# Designing a minibinder for a polymer-forming cytoskeletal protein

The target is a polymer-forming cytoskeletal protein.

Target sequence: MAIFNKGGISPTSSSSSETTVISSGARIEGKFYFASMLHVDGELSGIIHSESIVVIGKNGNLKGELQADKIVVNGCFEGQLEANSLEILAGGVVNGDISTQKISIENGGRFNGTSKIKEDTIKLIENNNEE

Starting binder: SRAIIRSVIRRFRRALEELKKKVNMDADVSEENGEVKIAIELKPDKKRKGKEPKIRMVIKQGGEILVDMILNPGNEVTAYDKASENLTLELKVV

Predicted complex (target, then binder):
């Protein structure tokens, strides 16, 4: 744990093997399945299925069909999006159709398109109302 | 330059051919519009004992990570990168 000399010693790269990173300057397209966190600051398009968190960073541009547990948008998303939780940060833009249980839009975030609530919202209402 | 692009493509093809010996995949490296195009399809392997290999792919430019991702069986990925002497491709079975 006590590694003070970062320049001459191997960094903590083992944790990065779990996170997919697409940096500014990268352009990737295809069909993707991600088990762990996806961080996009480049261009990613296609069909993206994630079991975890997808972060579209300030320079990120994601187009196509996106399904994840949680999606955080600080850059741009265009297409169709399904998640349990969607958070649009200041400066983030979502264009298209979304299907979520929860949505949070910071002041300065933008959403253009249609939205609907996933089926699991019904279970939340039942717990709140009947019990 | 074209010479740099051809050199990068030769290096990347060599790395992919070595990987094809270990996993069931299709891969190609070519030039498209002045960029290096890397296309990979990691195929499911029905004959394997159910423990299918994954591939970690790391693309760097001048030491900076452009892509660090895990390819799972069934994934199809195409990457486009500007060629340079410092463009590298690292591939590992995981």

All structures and binding outcomes here are computed rather than measured.

## Step 1: Asp68→Gln

Q: Binder Asp68, in strand 4, makes a backbone hydrogen bond with target Val21. If we introduce Asp68→Gln, should we expect the binder to improve?

A: Yes, a large improvement is expected, and this becomes the running best. Gln68 keeps the backbone bond, lies against target Glu18, and hydrogen-bonds to both Glu18 and the backbone of target Thr19. Binder Met69 also picks up target Ile22. The longer, neutral amide probably helps by offering hydrogen-bond donors where there was a negative charge near an acidic residue.

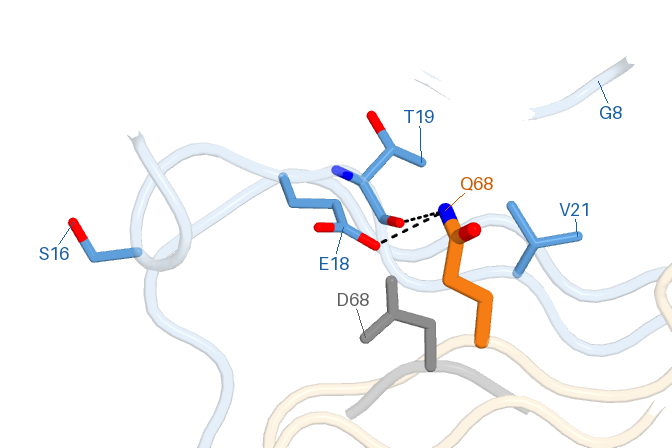
Asp68→Gln near target Glu18, Thr19 and Val21, with the old side chain gray, the new one orange and target residues blue. Throughout, dashed lines are the polar contacts of just the one model drawn; the description keeps to bonds found in a majority of the models.

## Step 2: Glu35→Leu + Ile70→Val

Q: Binder Glu35, in strand 2, forms a salt bridge with target Arg27, while Ile70, in strand 4, grazes target Thr20 and Tyr33. Does Glu35→Leu + Ile70→Val gain or lose predicted affinity?

A: It loses predicted affinity. Neither new residue keeps a lasting contact, and binder Leu66 and Met69 let go of target Gly25 and Ile22, respectively. The missing salt bridge is a plausible cause, but this step cannot separate the mutations.

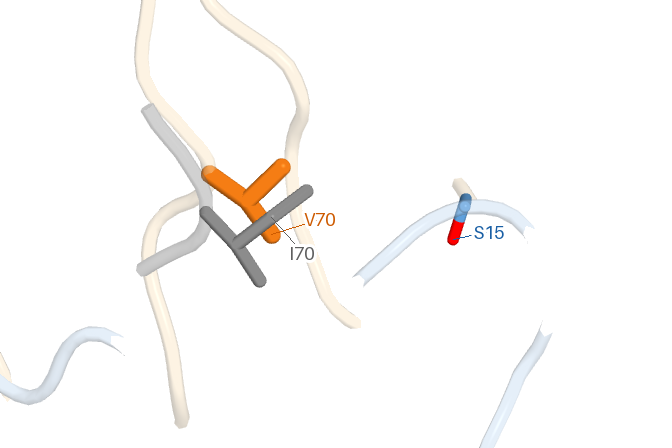
Ile70→Val, shown with target Ser15.

## Step 3: Val67→Leu

Q: Binder Val67, in strand 4, rests against target Ile28. Does the Val67→Leu variant retain less predicted affinity than the running best?

A: Yes, it is predicted to retain less. Leu67 reaches both Ile22 and Ile28 of the target, while binder Met69 loses Ile22. The larger side chain may crowd its neighbor, or suit the strand less well than β-branched valine.

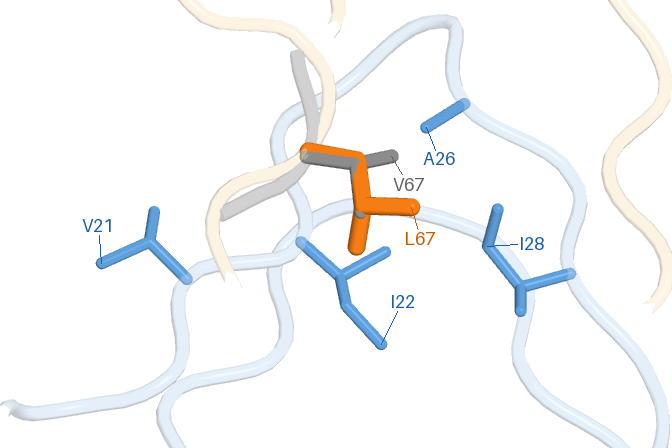
Val67→Leu among target Val21, Ile22, Ala26 and Ile28.

## Step 4: Arg56→Asn

Q: Binder Arg56, in strand 3, lies against target Glu18 and forms a salt bridge with it. With Arg56→Asn, is modelled binding tightened or loosened?

A: Loosened, by the look of the model. Asn56 has no persistent contact with the target, and binder Leu66 loses target Gly25. Asparagine lacks the positive charge and is probably too short to reach Glu18.

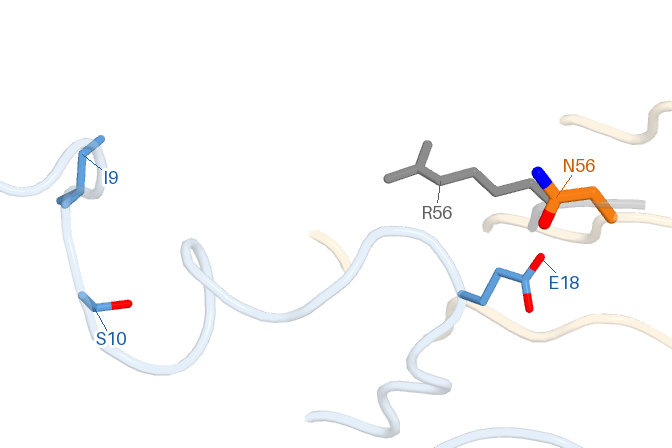
Arg56→Asn with target Ile9, Ser10 and Glu18.

## Step 5: Tyr80→Glu

Q: Binder Tyr80, in strand 5, pairs backbones with target Arg27, leans on target Arg27 and Glu29, and hydrogen-bonds to Glu29. Should we expect Tyr80→Glu to improve the binder?

A: No, expect a steep decline. The variant cannot be placed reliably on the target, so its contacts are unknown. Losing the ring's broad surface and bringing a negative charge near target Glu29 could both contribute.

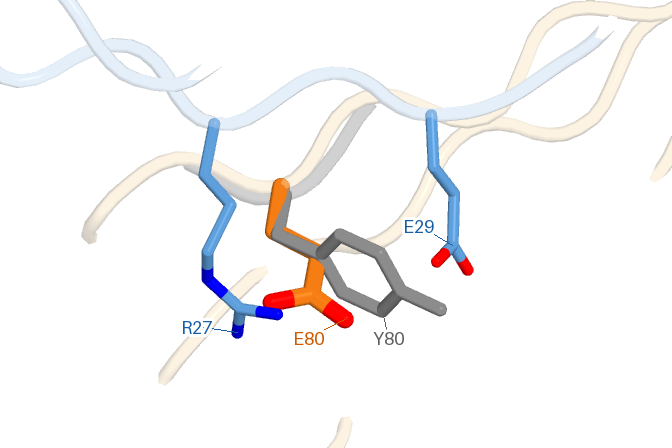
Tyr80→Glu laid onto the earlier design's pose, beside target Arg27 and Glu29.

## Step 6: Gln68→Thr

Q: Binder Gln68 hydrogen-bonds to target Glu18 and to the backbone at target Thr19 and Val21. Does Gln68→Thr gain or lose predicted affinity?

A: It loses affinity in the prediction. Thr68 keeps the backbone bond and nestles against Val21, but gives up Glu18 and Thr19. This suggests that removing the original negative charge is not enough, and that glutamine's reach matters too.

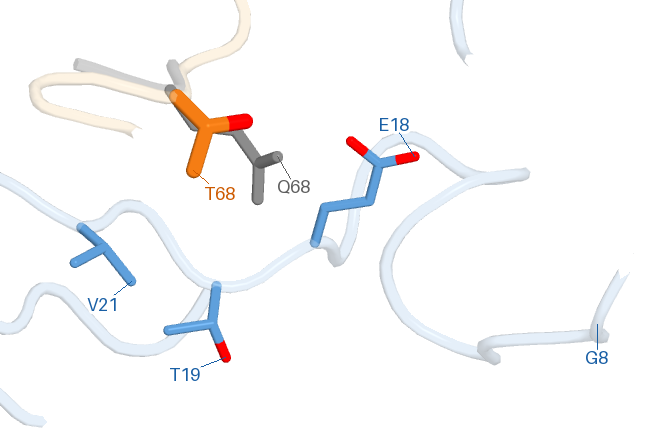
Gln68→Thr with target Glu18, Thr19 and Val21.

## Step 7: Glu76→Ala

Q: Binder Glu76, in strand 5, shares a backbone hydrogen bond with target Lys31. Does Glu76→Ala retain less computed affinity than the running best?

A: Yes, it is computed to retain far less. The backbone bond survives, though binder Met69 loses target Ile22. These contacts do not explain so large a drop. Glutamate may offer a general attraction to the lysine, along with surface that alanine lacks.

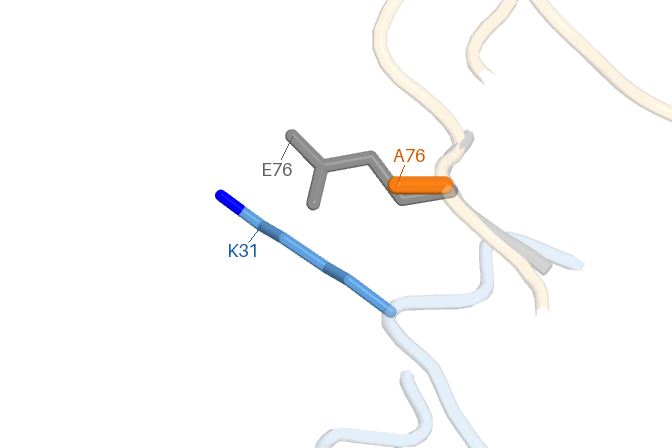
Glu76→Ala beside target Lys31.

## Step 8: Leu66→His

Q: Binder Leu66, in strand 4, pairs backbones with target Ser23 and covers target Gly25. With Leu66→His, is predicted binding tightened or loosened?

A: Loosened, the prediction suggests. His66 keeps both contacts and adds target Ala26, while binder Met69 loses target Ile22. A polar ring may fit this target loop less comfortably than leucine does.

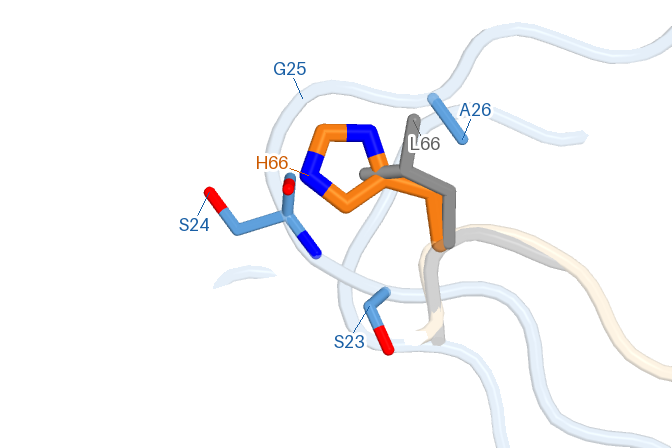
Leu66→His with target Ser23, Ser24, Gly25 and Ala26.

## Step 9: Ile65→Val

Q: Binder Ile65, in strand 4, hydrogen-bonds through its backbone to target Ser23. If we introduce Ile65→Val, should we expect an improvement?

A: No, expect no meaningful change, so Ile65 stays. Valine makes the same bond, which presumably has no need of the extra carbon.

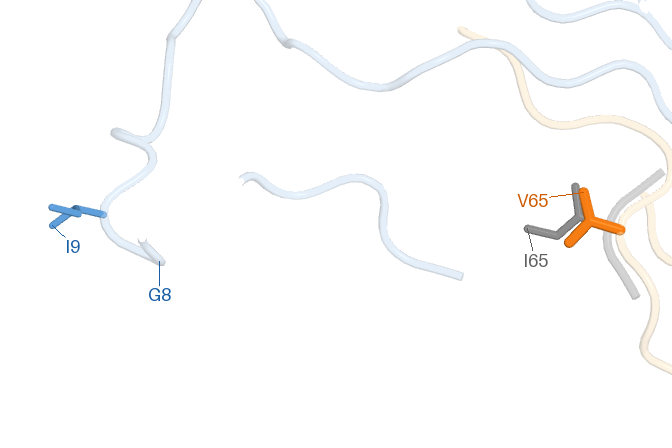
Ile65→Val with target Gly8 and Ile9.

## Step 10: Leu66→Tyr

Q: Binder Leu66 still meets target Ser23 and Gly25. Does the Leu66→Tyr variant gain or lose predicted affinity?

A: It loses a great deal of predicted affinity. Tyr66 keeps the old contacts, touches target Ala26 and makes further backbone hydrogen bonding to Ser23, so the contacts alone do not explain the loss. Taken with histidine, it suggests that rigid rings fit poorly here, the larger one especially.

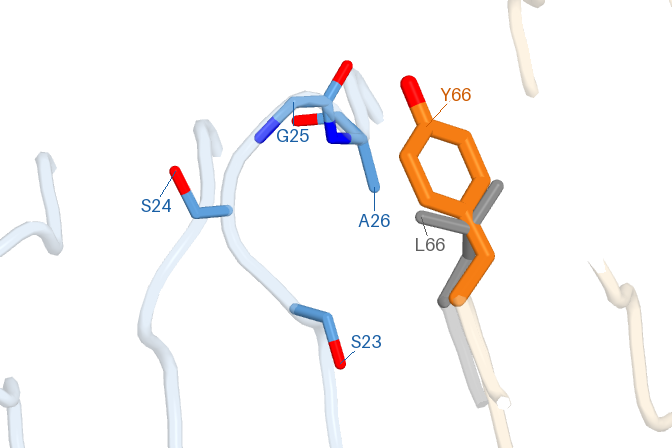
Leu66→Tyr with target Ser23, Ser24, Gly25 and Ala26.

## Step 11: Ile65→Lys

Q: Binder Ile65 holds target Ser23 through its own backbone. Does Ile65→Lys retain less predicted affinity than the running best?

A: No, it is predicted to retain about the same, and is not carried forward. The backbone bond persists. Since both valine and a long, charged residue are tolerated, this side chain probably contributes little to the interface.

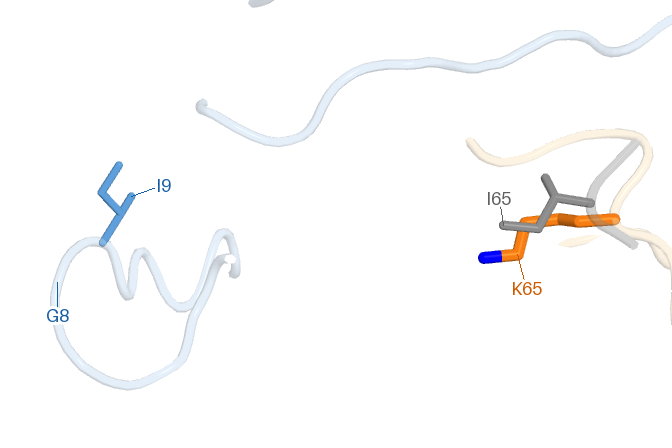
Ile65→Lys with target Gly8 and Ile9.

## Step 12: Glu76→Met

Q: Binder Glu76 pairs its backbone with that of target Lys31. With Glu76→Met, is modelled binding tightened or loosened?

A: Loosened, going by the model, although the backbone bond remains. Methionine costs less than alanine, perhaps because it preserves length. Both remove the negative charge, which fits an attraction to Lys31, though no salt bridge appears.

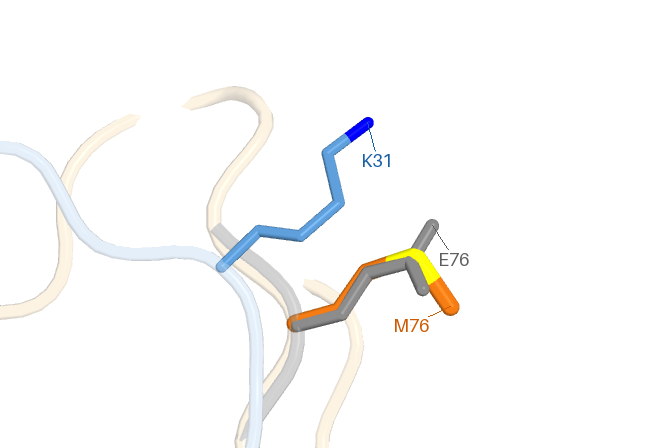
Glu76→Met beside target Lys31.

## Step 13: Val77→Met

Q: Binder Val77, in strand 5, sits against target Phe32. If we introduce Val77→Met, should we expect the binder to improve?

A: Yes, improvement is expected, and Met77 joins Gln68 in the running best. It still touches Phe32 and gains no new partner, so the reason is uncertain, but flexible methionine may mold better to the ring. Binder Met69 loses target Ile22 here too, so that contact seems dispensable.

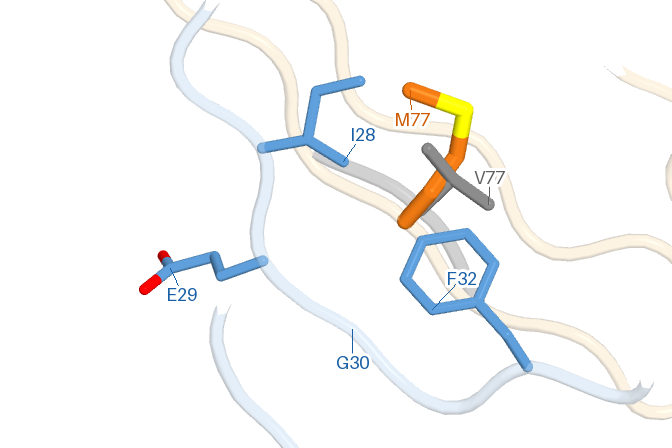
Val77→Met with target Ile28, Glu29, Gly30 and Phe32.

## Step 14: Glu35→Trp

Q: Binder Glu35 pairs its charge with target Arg27. Does the Glu35→Trp variant gain or lose computed affinity?

A: It loses computed affinity. The salt bridge disappears, and tryptophan finds no stable hold on the target. As with leucine in step 2, hydrophobic bulk appears to be a poor substitute for the charge pair.

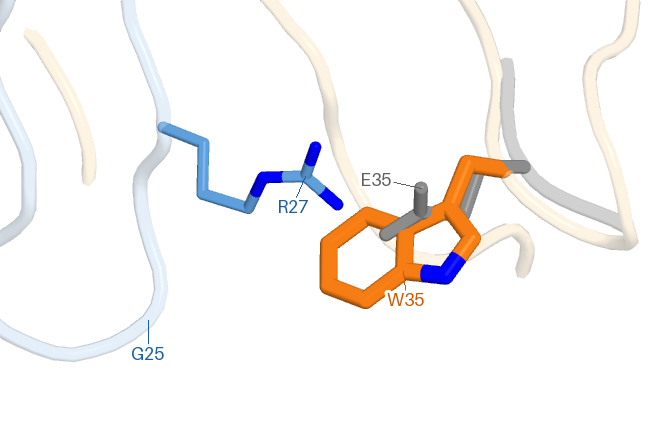
Glu35→Trp near target Gly25 and Arg27.

## Step 15: Asn72→Gln + Asn75→Met

Q: Binder Asn72, in a loop, and Asn75, in strand 5, both hydrogen-bond to the backbone of target Tyr33, and Asn75 also touches target Phe32. Does Asn72→Gln + Asn75→Met retain less predicted affinity than the running best?

A: No, it is predicted to hold more, and both mutations enter the running best. Gln72 keeps its hydrogen bond, while Met75 gives up its own but stays against Phe32. Binder Met69 now meets target Phe34, and binder Met77 reaches target Ile28. A better-filled hydrophobic patch may be responsible, though neither mutation can be credited alone.

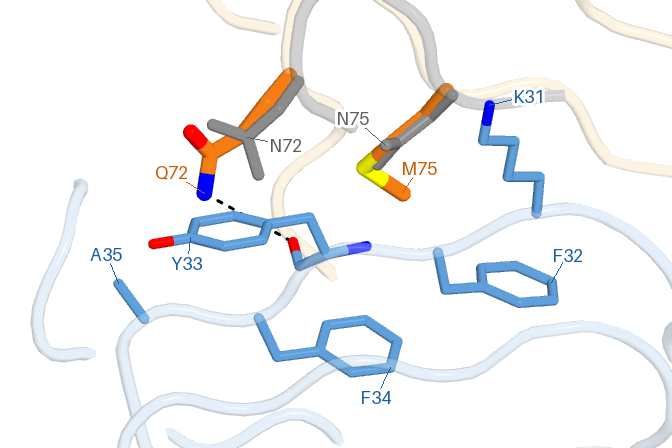
Asn72→Gln + Asn75→Met along target Lys31, Phe32, Tyr33, Phe34 and Ala35.

## Step 16: Lys54→Arg

Q: Binder Lys54, in strand 3, only brushes target Ser16. With Lys54→Arg, is predicted binding tightened or loosened?

A: Seemingly neither in the prediction, so Lys54 stays. Arg54 forms a salt bridge with target Glu18, but binder Arg56 loses its hold on that residue and binder Gln68 loses its hydrogen bond to it. The new interaction probably just offsets those it displaces.

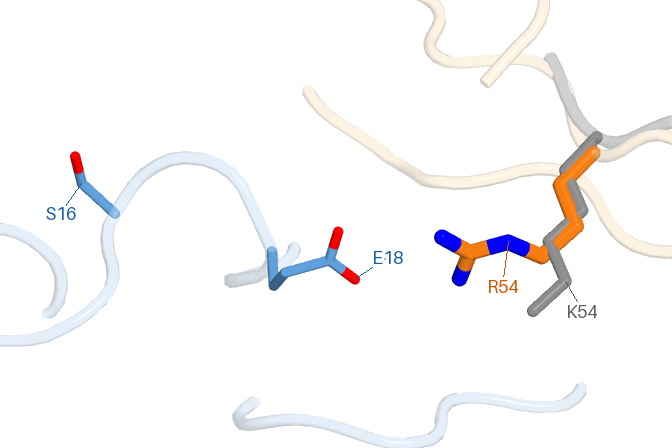
Lys54→Arg with target Ser16 and Glu18.

## Step 17: Val94→Ile

Q: Binder Val94, in strand 6, touches target Ser15. Should we expect Val94→Ile to improve the binder?

A: No, expect no meaningful change, and Val94 stays. Ile94 makes no consistent contact, which suggests that this touch on a target loop matters little.

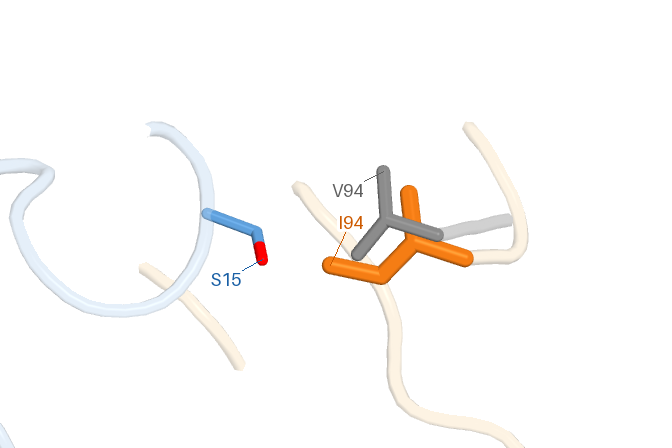
Val94→Ile near target Ser15.

## The overall best design

The best design carries Asp68→Gln + Asn72→Gln + Asn75→Met + Val77→Met. It is predicted to bind far better than the starting binder, and its interface is modelled with confidence.

Final sequence: SRAIIRSVIRRFRRALEELKKKVNMDADVSEENGEVKIAIELKPDKKRKGKEPKIRMVIKQGGEILVQMILQPGMEMTAYDKASENLTLELKVV

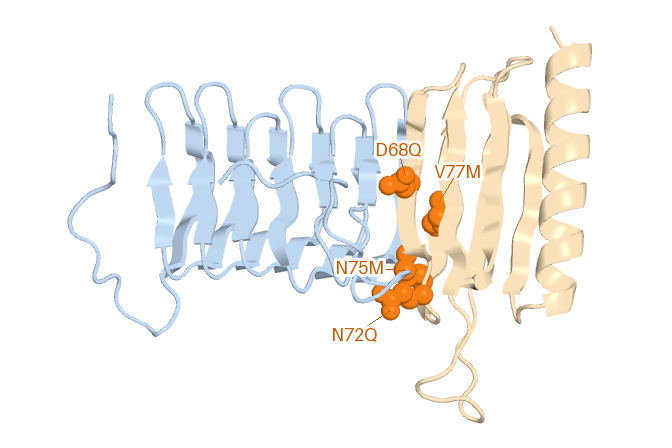
The whole final complex, with the target pale blue, the binder pale orange and the side chains that differ from the start as orange spheres.

## What this target wants from a binder

The predictions favor a binder whose strands pair with the target's backbone. Binder positions 66 and 68 meet target Ser23 and Val21, while binder positions 76, 78 and 80 meet target Lys31, Glu29 and Arg27.

They also favor nonpolar side chains against target Ile28, Phe32 and Phe34. The binder supplies a compact valine at 67 and methionines at 69, 75 and 77, although Met69 is never varied and Met75 is supported only together with Gln72.

Around this patch, they favor long side chains that complement the target's charged residues. Binder Gln68 and Arg56 engage target Glu18, binder Glu35 pairs with target Arg27, and binder Tyr80 spans target Arg27 and Glu29. Glutamate is preferred at binder position 76, beside target Lys31.

The predictions argue against rings in place of binder Leu66, leucine at 67, short side chains at 56, 68 or 76, glutamate at 80, and removal of the charge at 35 or 76. Binder positions 54, 65 and 94 tolerate the mutations tried but gain nothing from them. An added contact is no guarantee of a better predicted binder, particularly when it displaces one already in place.